# Tuning a helical minibinder against a bacterial isoprenoid enzyme

The starting design was an 89-residue minibinder that laid two helices against bacterial 2-C-methyl-D-erythritol 2,4-cyclodiphosphate synthase, an enzyme of isoprenoid precursor synthesis. All structures and binding changes described here are computational predictions, not experimental observations.

Target sequence: MNIRIGNGYDMHRLVSDRPLILGGVNIPHTLGLLGHSDADVLTHAIMDAMLGALSLGDIGHYFPPTDDKWAGADSLVLLQQVHQLIQEQGWQVSNIDSVVVAERPKLKPHIHQMRAKIAGVLQLEPNQVGVKATTNEKLGPTGREEGICAYAVVLLSGVSNA

Starting binder: GDDDDDEEEEEAERELEELIEQLEVYLDYFEKDAPKESPEEVREYIEEYETLMLFVRRFRRRNGVDDPRENELVRELRRAVRKVKKRLQ

This is the structural model for those sequences.
Amino acid sequence: MNIRIGNGYDMHRLVSDRPLILGGVNIPHTLGLLGHSDADVLTHAIMDAMLGALSLGDIGHYFPPTDDKWAGADSLVLLQQVHQLIQEQGWQVSNIDSVVVAERPKLKPHIHQMRAKIAGVLQLEPNQVGVKATTNEKLGPTGREEGICAYAVVLLSGVSNA
Amino acid sequence: GDDDDDEEEEEAERELEELIEQLEVYLDYFEKDAPKESPEEVREYIEEYETLMLFVRRFRRRNGVDDPRENELVRELRRAVRKVKKRLQ
Repeated sequence: MNIRIGNGYDMHRLVSDRPLILGGVNIPHTLGLLGHSDADVLTHAIMDAMLGALSLGDIGHYFPPTDDKWAGADSLVLLQQVHQLIQEQGWQVSNIDSVVVAERPKLKPHIHQMRAKIAGVLQLEPNQVGVKATTNEKLGPTGREEGICAYAVVLLSGVSNA
Repeated sequence: GDDDDDEEEEEAERELEELIEQLEVYLDYFEKDAPKESPEEVREYIEEYETLMLFVRRFRRRNGVDDPRENELVRELRRAVRKVKKRLQ
């Protein structure tokens, strides 16, 4: 079986007066993530991993922050487009693992929803989408709650053509 | 237009279901997990609960929805949080 691995990393600043969207879930919190889209750092890391597995660049190439078409965009819609792109290249997602680094809010109550939403977009079962959360032990920019970051790793498999 | 109205109704329905699921998750936390956790951890969840209640108020104002399932969950959650707050004193 032809396989490819990719990884992604993204970070967004925490600011007031923005919603906190992670994995497509609107999480109750006093701060949210700053960006041109909905700034869903987890979904962005996953998209970068998918693109990276095929050496197709990153989400900034496909969804430039200077393009008004993507202003305020739902990152799950962007994920669907990246999914379609890798399928057109002859590849499918086998599984994903990811880590979200955040001091607050507590993410455990929302992980099931994140996994379900991402899996739904990618036509996977939830057990193919790993999402883990950890703090940075109050160290560095994430530990000072200046931002939230996410890491993702994706395994792609080549679709067999007869 | 008709297409715009349909999209707004579908989005409101998604927001409602997401809100209901979050209400259920927090209710489960305060009823089952909060008695077993440190006061510091529980106080953090109480802050998140208060933000969730702001989300509920904003949703109701924006959409004018009077959903009985949401209403009952909010009532149950407030009750559960009051019990937890009393234990923390």

On helix 1 of the binder, Glu21 hydrogen-bonded to target Gln113, and Gln22 to the backbone of target Asn26. Val25 rested against target Pro109, while Tyr26 touched target Pro28 and hydrogen-bonded to His110.

On helix 2, Glu44 and Glu47 formed salt bridges with target Lys106 and Arg104, respectively. Glu48 hydrogen-bonded to the Lys106 backbone, and Tyr45 lay against Lys106 and Pro109. Further along, binder residues Thr51, Leu52 and Phe55 gathered around target Pro28.

## 1. Candidate E18D

E18D, in helix 1, left predicted affinity about where it was. Binder Glu18 had only grazed target Asn26, whereas the shorter Asp sat against it and made a hydrogen bond. An exposed hydrogen bond competes with water, which may be why it added so little. The starting design remained the running best.

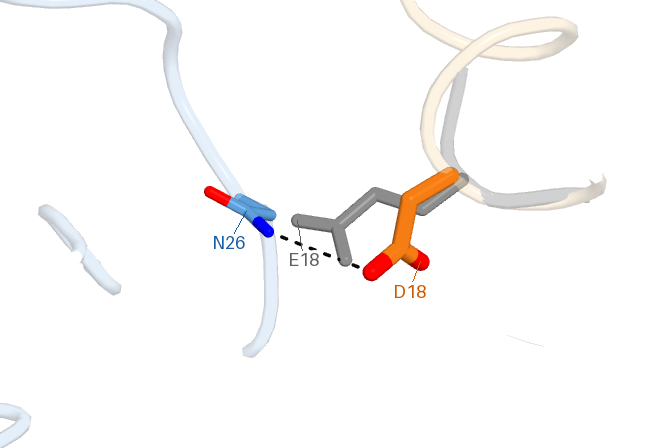
E18D near target Asn26, with the old binder overlaid on the new pose, the old side chain in gray, the new one in orange and the target in blue. Here and below, any dashes link polar atoms that lie close in one sampled model; some don't hold up in repeat predictions, and the text doesn't count them.

## 2. Candidate E41R and F55Y

E41R and F55Y, both in helix 2, were disfavored by the calculation. Binder Glu41 had had no consistent partner, and Phe55 had rested on target Pro28. The variant could not be placed on the target with confidence, so its contacts are unknown. An added positive charge might be unwelcome near this basic surface, as might a hydroxyl beside the proline, but neither change can be singled out. Both were dropped.

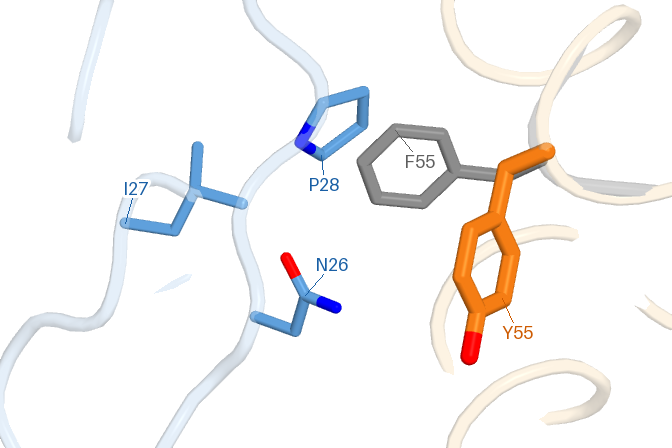
F55Y near target Asn26, Ile27 and Pro28, with the variant overlaid on the earlier design's pose.

## 3. Candidate E48D

With E48D, in helix 2, predicted affinity increased by a large margin. Binder Glu48 had lain against target Pro105 and Lys106 and hydrogen-bonded to the Lys106 backbone. Asp kept that bond and the Pro105 contact, and added a salt bridge with target Arg104. The backbone of binder Glu44 also gained a hydrogen bond to Arg104.

Removing one methylene apparently put the carboxylate where it could engage both the loop's backbone and its arginine. Asp also has less flexibility to lose on binding. This became the running best.

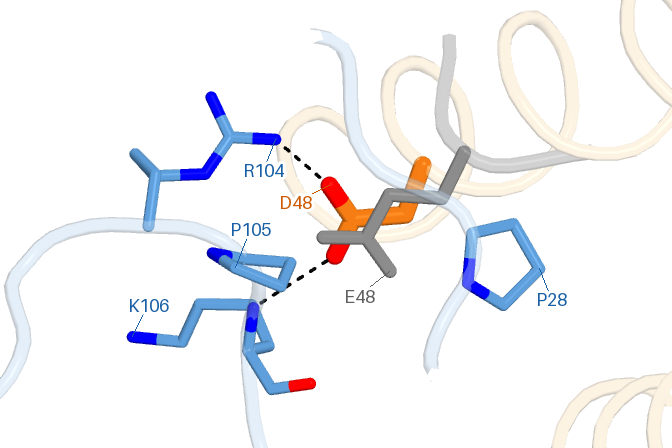
E48D with target Pro28, Arg104, Pro105 and Lys106.

## 4. Candidate E44D and F55M

Computed binding went down with E44D and F55M, both in helix 2. Binder Glu44 had formed a salt bridge with target Lys106; Asp bridged to Arg104 instead, while touching both residues. Phe55 had covered target Pro28 and His29, but Met reached only Pro28, which binder Tyr26 now also contacted.

The cost could lie in the lost ring, the redirected salt bridge or both, since Arg104 already had acidic partners. Neither change was kept.

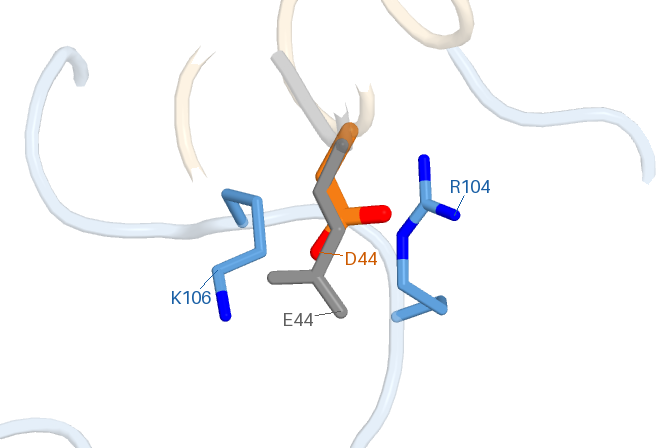
E44D with target Arg104 and Lys106.

## 5. Candidate D33N and E37N

D33N in helix 1 and E37N in the following loop made no appreciable difference to predicted binding. Binder Glu37 gave up its salt bridge with target Lys108, and Asp33's faint contact with that lysine disappeared. Meanwhile, binder Tyr29 settled against target Pro109. Either the salt bridge was worth little or the new packing offset its loss. The running best stood.

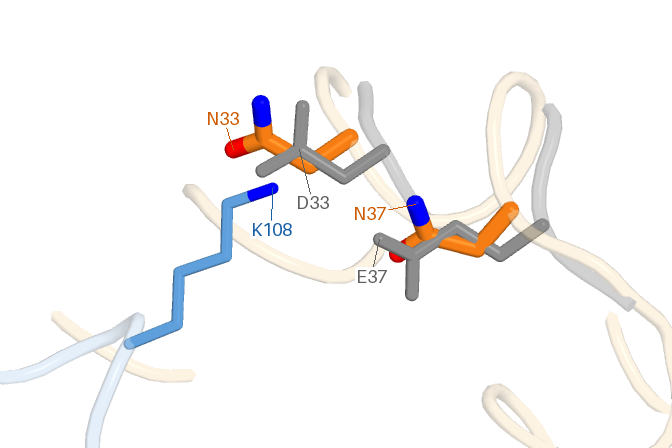
E37N and D33N near target Lys108.

## 6. Candidate E21Y and E44Q

The pairing of E21Y in helix 1 with E44Q in helix 2 was predicted to bind about as well as the running best. By now binder Glu21 only brushed target Gln113, and Tyr made fuller contact. Gln44 replaced the salt bridge to target Lys106 with a hydrogen bond and also leaned on Arg104. Binder Glu41 took up a salt bridge with Lys106, and Tyr26 met target Pro109.

The charge at position 44 therefore looked replaceable, although opposing effects could have cancelled. The pair was not carried forward.

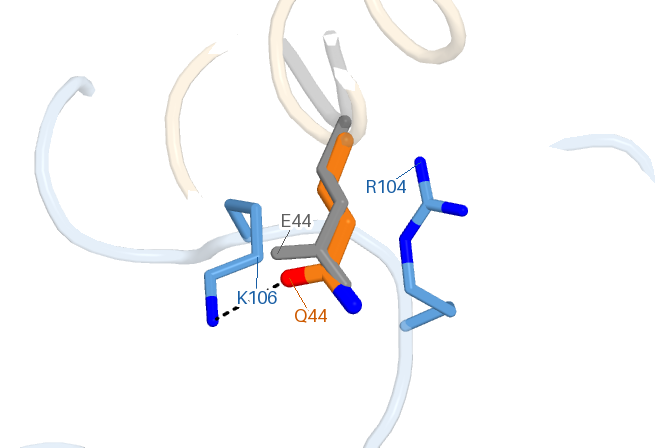
E44Q with target Arg104 and Lys106.

## 7. Candidate E21I

E21I, in helix 1, gave a predicted gain. Like Glu before it, binder Ile21 made only marginal contact with target Gln113, so the contacts do not explain the result. One possibility is that it helped to remove a poorly paired charge from the edge of the interface. Ile21 joined Asp48 in the running best.

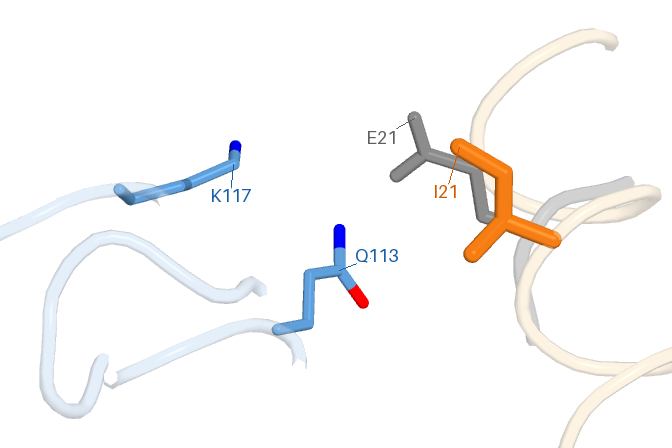
E21I near target Gln113 and Lys117.

## 8. Candidate V25G

The calculation was essentially indifferent to V25G, in helix 1. Binder Val25 had rested on target Pro109, which Gly hardly reached. Around it, binder Glu18 gained a salt bridge with target Lys117, Ile21 came against Gln113, and Gln22 exchanged a hydrogen bond to His110 for packing against it.

Removing the side chain may have let the helix settle differently, with new contacts balancing the lost ones and glycine's usual cost in a helix. The running best kept Val25.

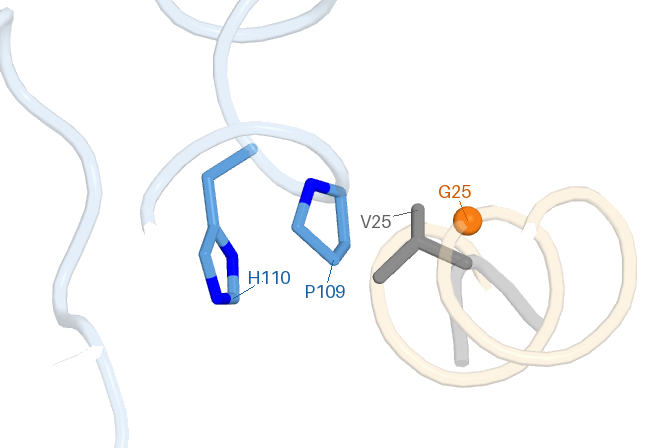
V25G near target Pro109 and His110.

## 9. Candidate F55L

F55L, in helix 2, produced a predicted loss. Binder Phe55 had spanned target Pro28 and His29, while Leu touched only Pro28. A new contact between binder Glu18 and target Asn26 did not make up for it.

Met had lost the same His29 contact in candidate 4, and here the change stood alone. Hydrophobicity by itself thus seemed insufficient, perhaps because a flat aromatic face covers this patch better. Phe55 stayed.

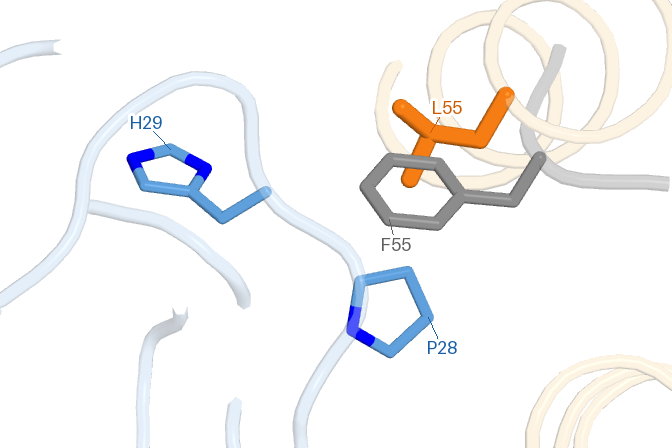
F55L with target Pro28 and His29.

## 10. Candidate V25G and E44L

V25G in helix 1 and E44L in helix 2 were together favored by the calculation. Gly25 brought the same rearrangement as in candidate 8. Binder Leu44 lost Glu's salt bridge with target Lys106, but lay against both Lys106 and Arg104 and preserved the backbone hydrogen bond to Arg104.

Arginine and lysine have long hydrocarbon stems, which a leucine can cover while leaving their charged tips free. Since V25G alone had been neutral on this background, the gain probably came from Leu44, though it may have needed Gly25. Both entered the running best.

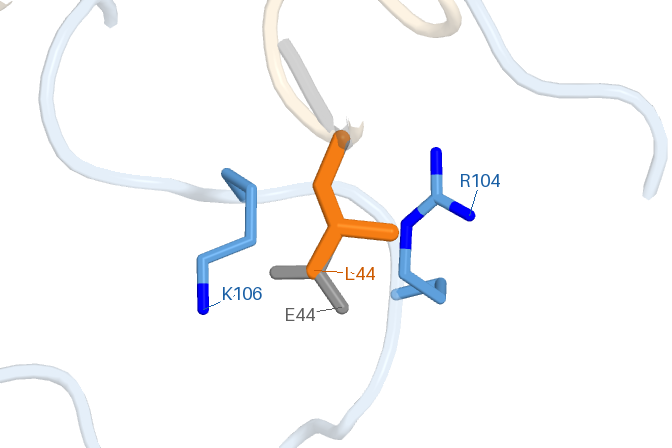
E44L with target Arg104 and Lys106.

## 11. Candidate Y29R

Y29R, in helix 1, made predicted affinity decrease sharply. Binder Tyr29 had lain against target Lys108. Arg touched both Lys108 and Pro109, but binder Glu37 lost its salt bridge with Lys108, and Tyr45 lost contact with it too.

A positive charge beside the lysine plausibly repelled it and upset its other contacts. The salt bridge alone is an unlikely explanation, as candidate 5 had lost it with no net cost. Tyr29 was retained.

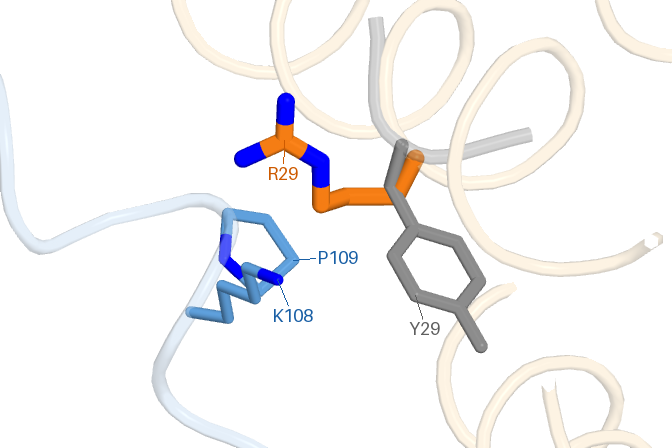
Y29R with target Lys108 and Pro109.

## 12. Candidate E18D

E18D, now tried on the updated helix 1, left computed binding roughly level. Binder Glu18 had by this stage a hydrogen bond to target Gln113 and a salt bridge with Lys117, and Asp reproduced both. Either length of acid seemed to serve, and the running best was unchanged.

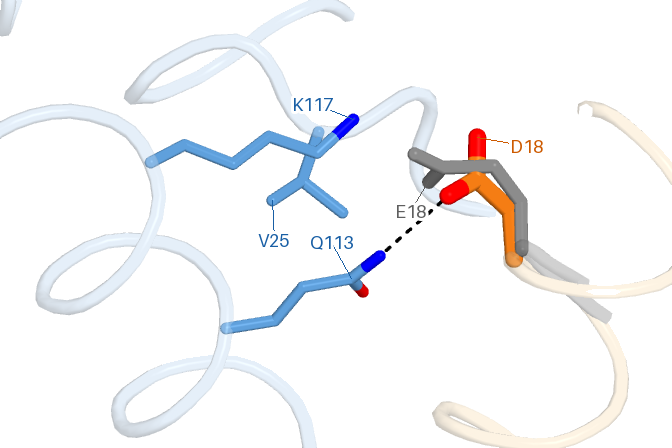
E18D with target Val25, Gln113 and Lys117.

## 13. Candidate E47D

Neither a predicted gain nor a clear loss came from E47D, in helix 2. Binder Glu47 had formed a salt bridge with target Arg104, which the shorter Asp scarcely reached. That bridge may have been secondary, with Asp48 already serving the same arginine. Glu47 stayed in place.

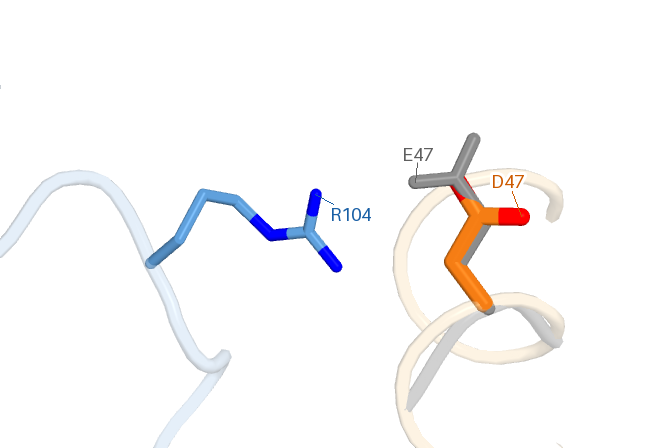
E47D near target Arg104.

## 14. Candidate L44G

The L44G variant, changed in helix 2, was predicted to bind worse. Binder Gly44 still made the backbone hydrogen bond to target Arg104, but Leu's packing against Arg104 and Lys106 was gone. This supported a role for the leucine side chain, although glycine may also have loosened the helix. Leu44 was kept.

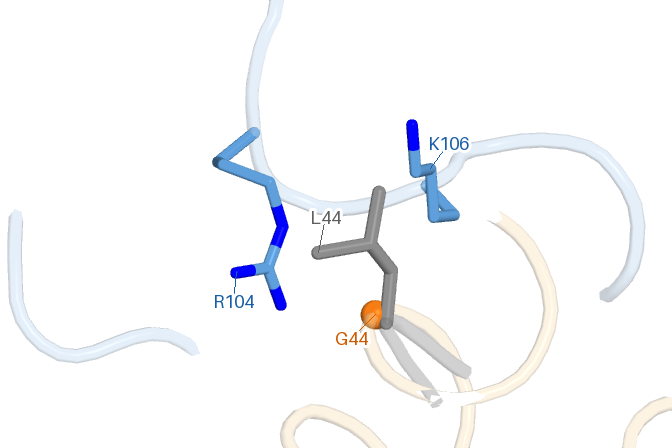
L44G with target Arg104 and Lys106.

## 15. Candidate E18D and Q22M

Computed binding went up with E18D and Q22M, both in helix 1. Binder Asp18 again preserved the bonds to target Gln113 and Lys117. Met22 gave up Gln's hydrogen bond to the target Asn26 backbone and kept the contacts with Pro28 and His110.

A flexible, nonpolar side chain may suit those rings better than an amide, which is costly to strip of water. E18D alone had been neutral on this background, pointing to Met22, though a joint effect remains possible. Both changes were carried forward.

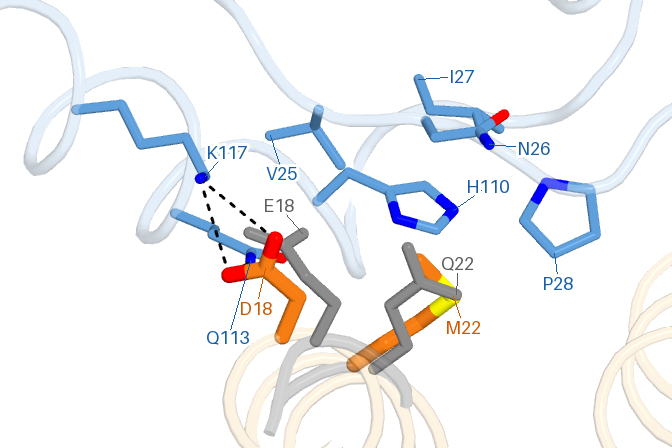
Q22M and E18D with target Val25, Asn26, Ile27, Pro28, His110, Gln113 and Lys117.

## What this target wants from a binder

Candidate 15 was the best design overall, carrying E18D, E21I, Q22M, V25G, E44L and E48D. It was predicted to bind far better than the start, with a confidently modelled interface.

Final binder: GDDDDDEEEEEAERELEDLIIMLEGYLDYFEKDAPKESPEEVRLYIEDYETLMLFVRRFRRRNGVDDPRENELVRELRRAVRKVKKRLQ

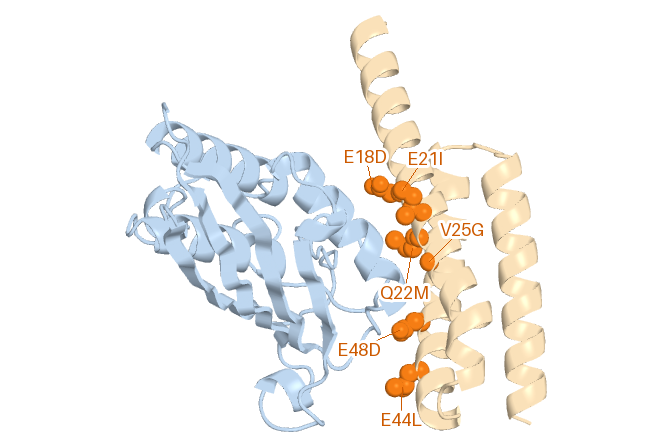
The final complex, with the target in pale blue, the binder in pale orange and the side chains that differ from the start as orange spheres.

At the target loop from Arg104 to Lys106, the predictions favor a short acid beside a nonpolar side chain. Binder Asp48, the source of the one large predicted gain, engaged both Arg104 and the Lys106 backbone, while Leu44 lay against the two basic side chains. The flanking salt bridge from Glu47 appeared less important.

Around target Pro28, they favor Phe at binder position 55 and probably Met at 22. Tyr26, Tyr45 and Thr51 also contacted the proline-bearing patches but were never varied. Near target Gln113 and Lys117, Ile was preferred to Glu at binder position 21, either acid served at 18, and nearby position 25 tolerated Gly.

The predictions argue against Arg at binder position 29 beside target Lys108, against trading the Phe55 ring for an aliphatic chain, and against removing the side chain at 44. Overall, they favor a well-placed carboxylate amid nonpolar packing, with the neighboring salt bridges more open to change.